A phenylalanine on one of the target's helices is the landmark of this site, with side chains from two binder helices gathered around it. The target is a MarR family transcriptional regulator from an unclassified Streptomyces, and the binder is a 93-residue minibinder. All structures and binding outcomes here are computed predictions, and none comes from an assay.

Target sequence: MTDKAPADNTAPDAPVRAAASQVHGVEFSDVALELTRRELPDLDPMAFHLGMLLLRTANTHSQTSERLIHRPHGFTSSGFRILYTVWIFGQAEARDIARLSGVSRQATSTVLATLEAEGLVVRERVSTTDRRLVSVRLSEAGAAAIKDAFAEQNRLEQDWFGDLTGDERLVLKSLLGRVAGRIARSARTTGD

Starting binder: SRVEALREQFSDLLDALSGDVEEDSDLFFDLFDVMQDTLQEILDEMVAARLAGDREAYAALREEYEDAEEAFVEALLAMREYLRKAFGGDDDD

At the start, binder Phe32, Leu76, Met79 and Arg80 surround that landmark, target Phe89. Binder helix 2 runs from the target's charged patch around Arg95 and Arg99 to the target helix bearing Leu170 and Ser174. Each variant is built on the baseline, the best design so far, and compared with it.

## Variant 1: p.Phe87Gln

Per the model, p.Phe87Gln probably impairs recognition of the target. On binder helix 3, Phe87 lies against target Gln91, Ala92, Glu93, Val126 and Ser135. Glutamine gives up Ala92 and Glu93, and binder Glu22 loses its backbone hydrogen bond to target Arg95. A broad nonpolar ring seems to cover this surface better than an amide.

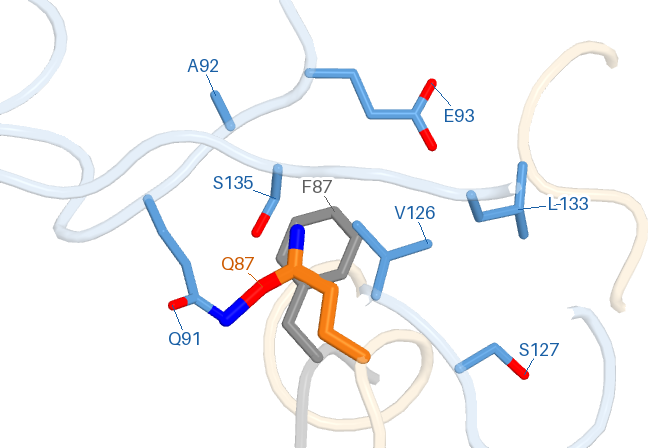
Close-up of p.Phe87Gln, with the old side chain gray, the new one orange and target residues blue, including Gln91, Ala92, Glu93, Val126 and Ser135. Only one of the repeated predictions is pictured each time, with dashes for its possible hydrogen bonds; the text follows the consensus of the predictions, so the two can differ.

## Variant 2: p.Leu43Ala

Summary for p.Leu43Ala: a predicted setback. Leu43, on binder helix 2, rests on target Lys173 and Ser174, whereas alanine only grazes Ser174. The lost packing is the likely cost.

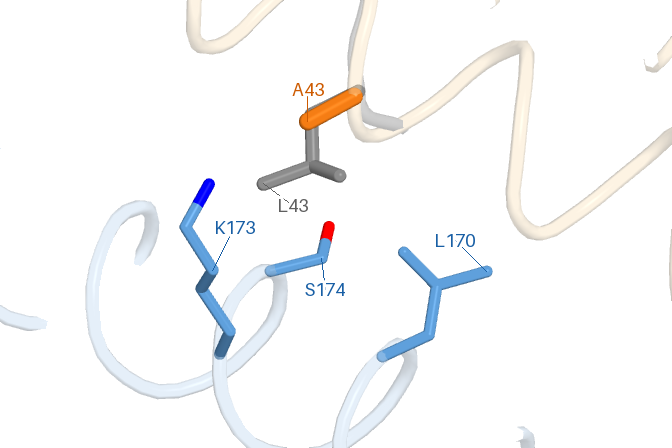
The p.Leu43Ala replacement beside target Leu170, Lys173 and Ser174.

## Variant 3: p.Gly19Glu

In the prediction, p.Gly19Glu appears to have no real effect on binding. This binder loop glycine has no lasting contact with the target, and glutamate merely brushes target Thr129. Glycine stays.

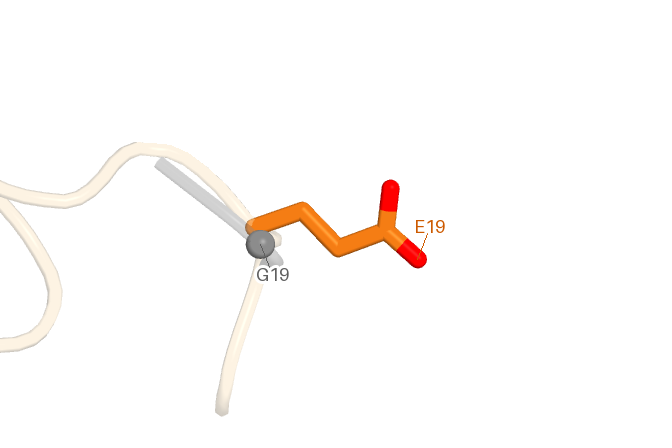
The p.Gly19Glu replacement, with no target residue near enough to draw.

## Variant 4: p.Val47Leu

The p.Val47Leu variant is modelled as a weaker binder than the baseline. Val47, on binder helix 2, sits against target Leu170 and Val171, but leucine keeps only Val171. Binder Arg50 also shifts its packing from target Asp167 to Leu170. Valine and leucine are both hydrophobic, so the difference probably lies in shape.

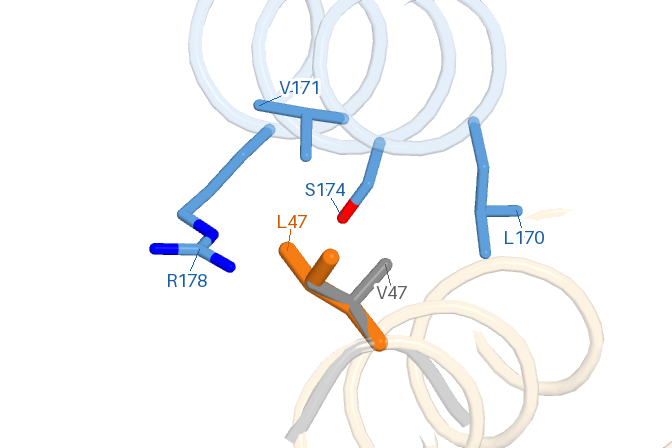
The p.Val47Leu replacement beside target Leu170, Val171, Ser174 and Arg178.

## Variant 5: p.Asp33Pro

Applied to this binder, p.Asp33Pro is predicted to be neutral for binding. Asp33, on binder helix 2, only skims target Arg99 and Arg188, and proline holds no contact. Proline usually strains a helix, though no penalty shows here. The baseline is unchanged.

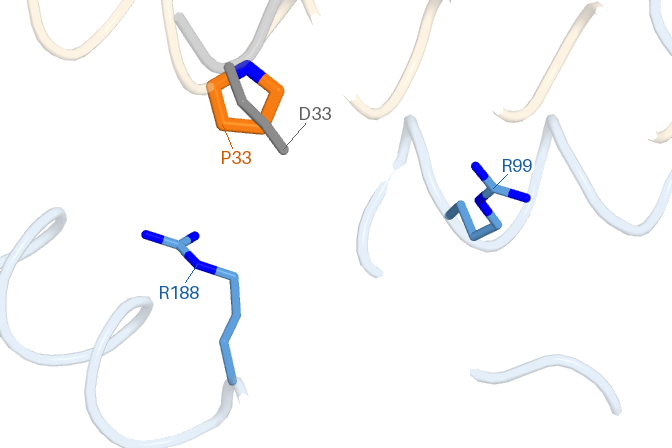
The p.Asp33Pro replacement with target Arg99 and Arg188.

## Variant 6: p.Phe29Tyr

Per the model, p.Phe29Tyr probably leaves recognition intact. From binder helix 2, either ring meets target Asp96, Arg99 and Leu100, and tyrosine also reaches Phe89. Small packing gains elsewhere accompany the loss of binder Gln40's hydrogen bond to the backbone of target Arg178. These changes may cancel, and tyrosine is not adopted.

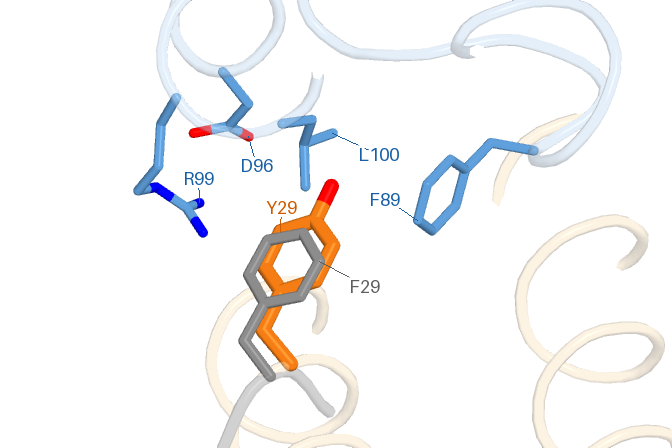
The p.Phe29Tyr replacement among target Phe89, Asp96, Arg99 and Leu100.

## Variant 7: p.Glu22Arg

Summary for p.Glu22Arg: a predicted improvement. Near the start of binder helix 2, Glu22 forms a salt bridge with target Arg95 but sits close to the like-charged Glu93. Arginine bridges to Glu93 instead and keeps the backbone hydrogen bond to Arg95. The new pairing apparently outweighs having a positive charge near target Arg95 and Arg131. Arg22 enters the baseline.

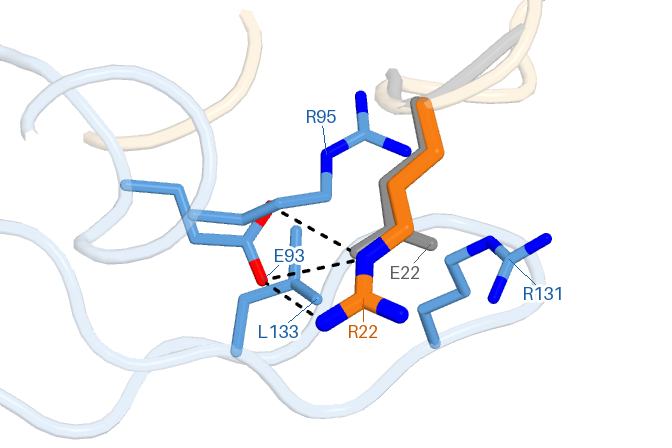
The p.Glu22Arg replacement among target Glu93, Arg95, Arg131 and Leu133.

## Variant 8: p.Arg7Glu

As computed, p.Arg7Glu appears to leave binding unchanged. Neither side chain engages the target from this spot on binder helix 1, which probably explains why reversing the charge matters so little. Arg7 stays.

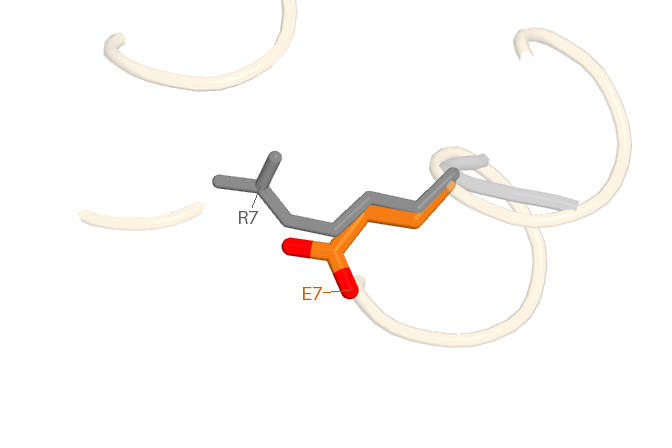
The p.Arg7Glu replacement, with no target residue within drawing range.

## Variant 9: p.Asp20Ile

The p.Asp20Ile variant is predicted to be a far weaker binder than the baseline. In the baseline, the binder's loop residue Asp20 forms a salt bridge with target Arg131. Isoleucine finds no partner, the pose shifts, and binder Val21 comes away from target Thr128 and Leu133. The charge pair may anchor this end of the interface.

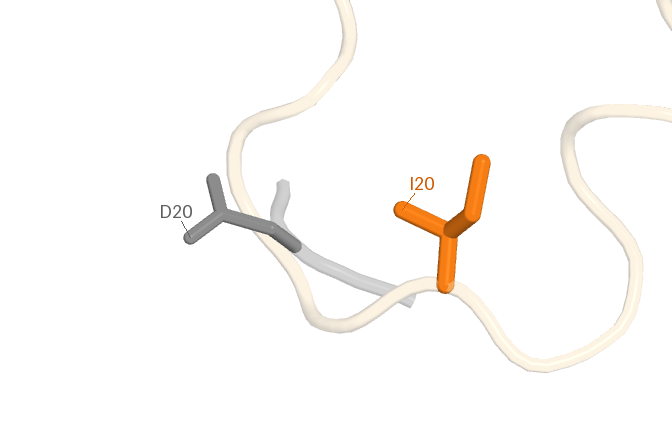
The p.Asp20Ile replacement, with the old binder laid onto the new pose and no target residue close enough to draw.

## Variant 10: p.Arg84Gln

Applied to this binder, p.Arg84Gln is predicted to be neutral. Arginine and glutamine alike only graze target Gln91 from binder helix 3, so little seems to be at stake. The baseline keeps arginine.

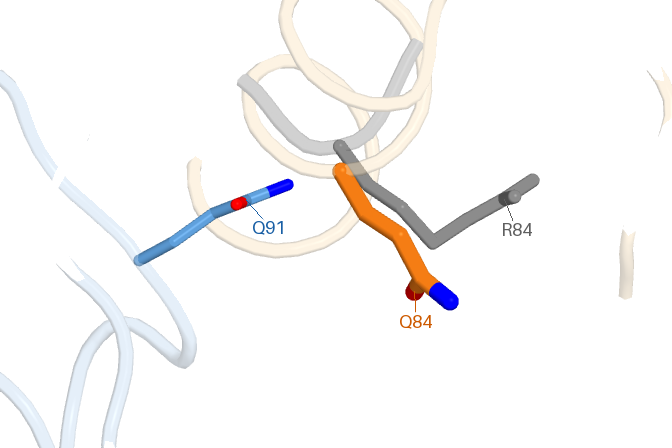
The p.Arg84Gln replacement beside target Gln91.

## Variant 11: p.Phe29Ile

Per the model, p.Phe29Ile probably enhances recognition of the target. Isoleucine keeps the ring's contacts with target Asp96, Arg99 and Leu100, and the gains come from its helix 2 neighbours. Binder Ser25 now hydrogen-bonds to target Asp96, binder Asp30 forms a salt bridge with target Arg99, and binder Phe32 reaches target Leu100. A side chain smaller than either aromatic may let the helix settle closer. Ile29 joins Arg22 in the baseline.

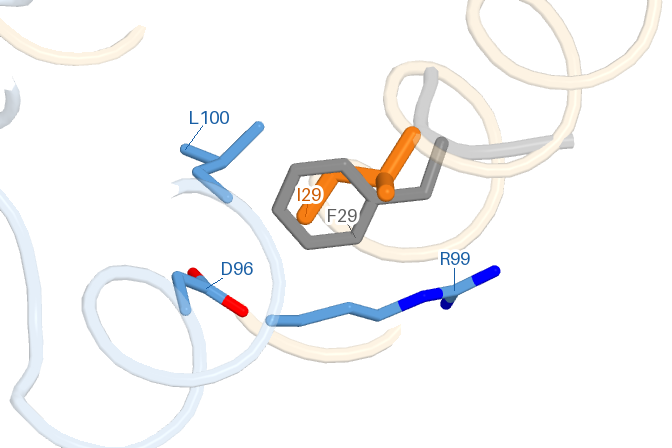
The p.Phe29Ile replacement against target Asp96, Arg99 and Leu100.

## Variant 12: p.Leu43Thr

Summary for p.Leu43Thr: a computed setback. Threonine meets target Lys173 and Ser174 just as leucine does, so the contacts do not explain the result. Taken with alanine, it suggests a need for leucine's nonpolar bulk.

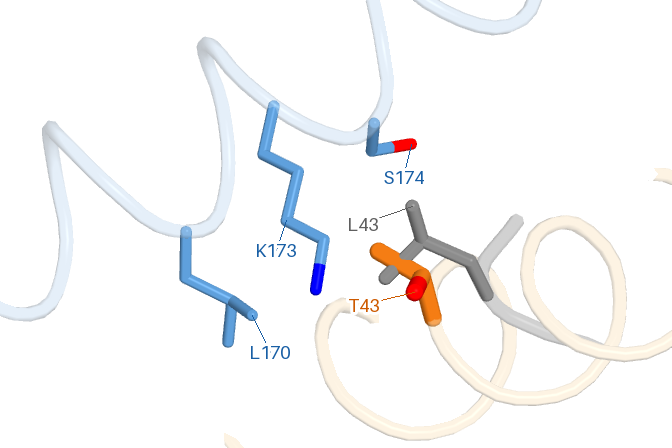
The p.Leu43Thr replacement beside target Leu170, Lys173 and Ser174.

## Variant 13: p.Arg22Lys

In the model, p.Arg22Lys appears to impair binding. Lysine retains the backbone hydrogen bond to target Arg95 but loses the Glu93 salt bridge and the packing against Glu93, Arg95 and Leu133. Positive charge alone seems insufficient without arginine's reach and flat guanidinium group.

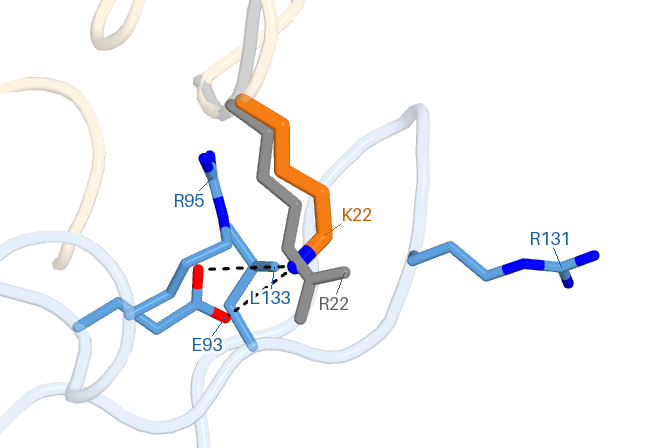
The p.Arg22Lys replacement among target Glu93, Arg95, Arg131 and Leu133.

## Variant 14: p.Leu83Phe

The p.Leu83Phe variant is about level with the baseline in predicted binding. Leu83, on binder helix 3, lightly touches target Gln91 and Ala92, while phenylalanine presses on both and on Phe89. Binder Ile29 loses contact with target Asp96, perhaps offsetting the gain. Leucine stays.

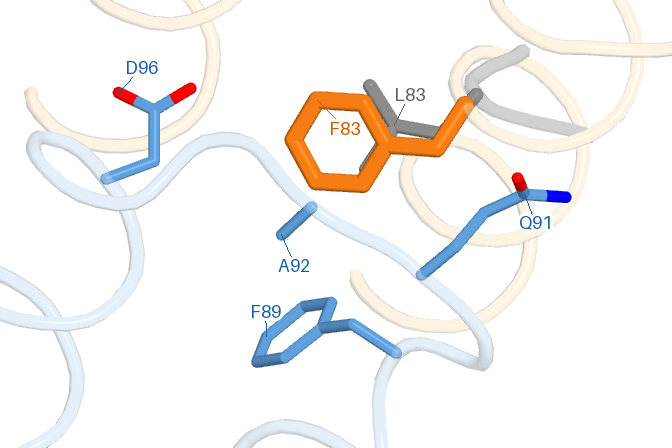
The p.Leu83Phe replacement near target Phe89, Gln91, Ala92 and Asp96.

## Variant 15: p.Arg22Ile

Applied to this binder, p.Arg22Ile is predicted to be detrimental to binding. Isoleucine lies against target Arg95, Arg131 and Leu133, but the Glu93 salt bridge and the backbone hydrogen bond to Arg95 are gone. Nonpolar packing apparently cannot make up for them.

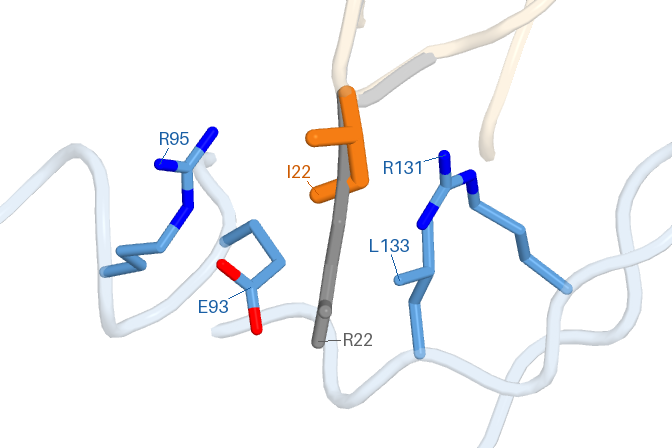
The p.Arg22Ile replacement among target Glu93, Arg95, Arg131 and Leu133.

## Variant 16: p.Ser25Thr

Per the model, p.Ser25Thr probably leaves recognition intact. Both residues offer a hydroxyl from binder helix 2, and the hydrogen bond to target Asp96 persists. Serine remains in the baseline.

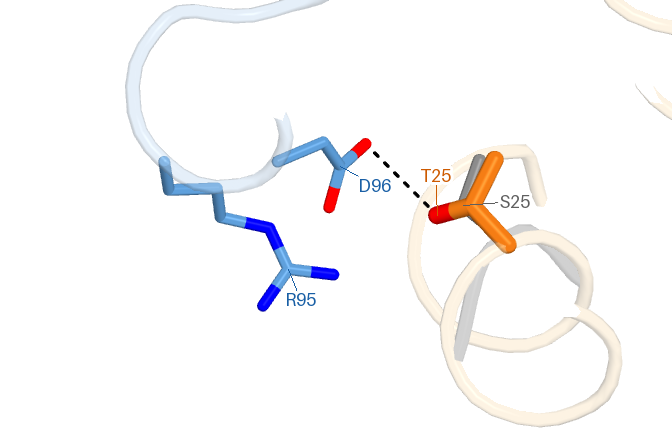
The p.Ser25Thr replacement beside target Arg95 and Asp96.

## Variant 17: p.Asp33Gln

Summary for p.Asp33Gln: a neutral change in predicted binding. Binder Asp33 by now forms a salt bridge with target Arg99, which glutamine gives up. Binder Asp26 and Asp30 pair with the same arginine, possibly making this bridge dispensable. Asp33 stays.

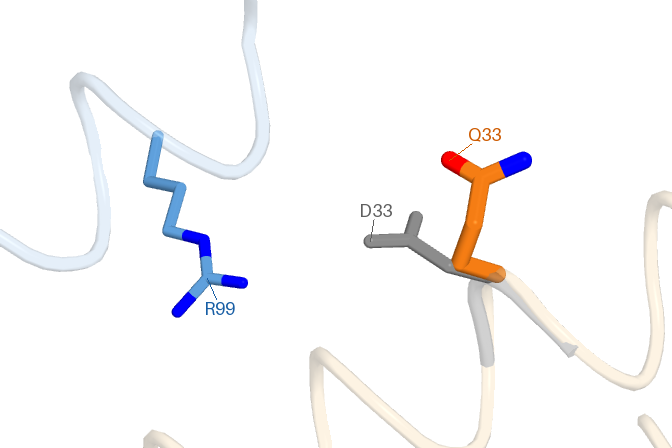
The p.Asp33Gln replacement beside target Arg99.

## Variant 18: p.Arg80Ile

As modelled, p.Arg80Ile appears to impair binding severely. Arg80, on binder helix 3, hydrogen-bonds to the backbone of target Ile88 and leans on Phe89. Isoleucine keeps the packing, but its side chain cannot donate the bond. Binder Phe32 also leaves target Phe89 and Leu100, and binder Asp30 loses target Arg99, suggesting that Arg80 helps seat helix 2 as well.

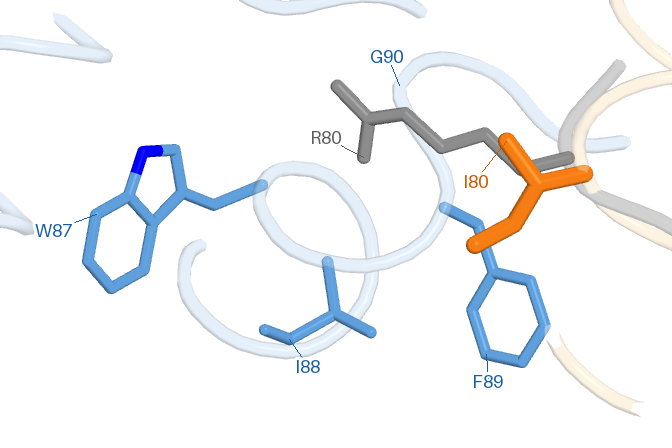
The p.Arg80Ile replacement beside target Trp87, Ile88, Phe89 and Gly90.

## Final design

The best design carries p.Glu22Arg/p.Phe29Ile. It is predicted to bind far better than the starting binder, and its interface is modelled with confidence.

Final binder: SRVEALREQFSDLLDALSGDVREDSDLFIDLFDVMQDTLQEILDEMVAARLAGDREAYAALREEYEDAEEAFVEALLAMREYLRKAFGGDDDD

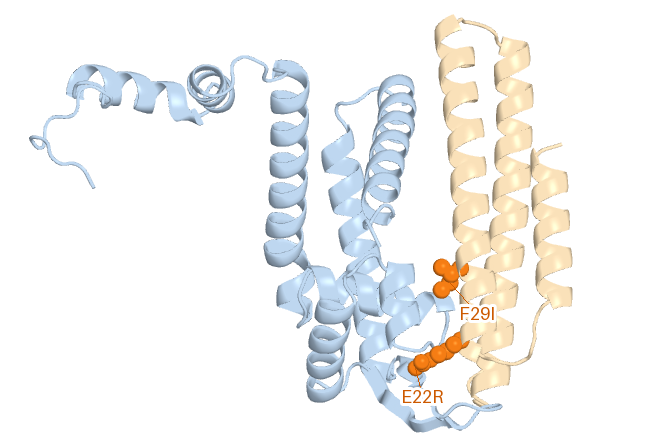
The whole final complex, with the target pale blue, the binder pale orange and the side chains that differ from the start as orange spheres.

## What this target wants

At the target's charged patch, the predictions favor an aspartate at binder position 20 to pair with target Arg131, and an arginine at 22 to pair with target Glu93. At binder position 29 they prefer isoleucine to either aromatic tried, while serine or threonine serves at 25.

Around target Phe89, they favor an arginine at binder position 80 that reaches the target backbone, and a phenylalanine at 87 over the adjoining loop and strands. Along the target helix from Leu170 to Ser174, they favor fitted hydrophobic side chains, namely binder Leu43 and Val47.

The replacements most to avoid, by prediction, are isoleucines in place of binder Asp20 or Arg80. Lysine or isoleucine at 22, a smaller residue at 43, leucine at 47 and glutamine at 87 also fare worse. Binder positions 7, 19, 33, 83 and 84 tolerate the replacements tried, with no predicted gain.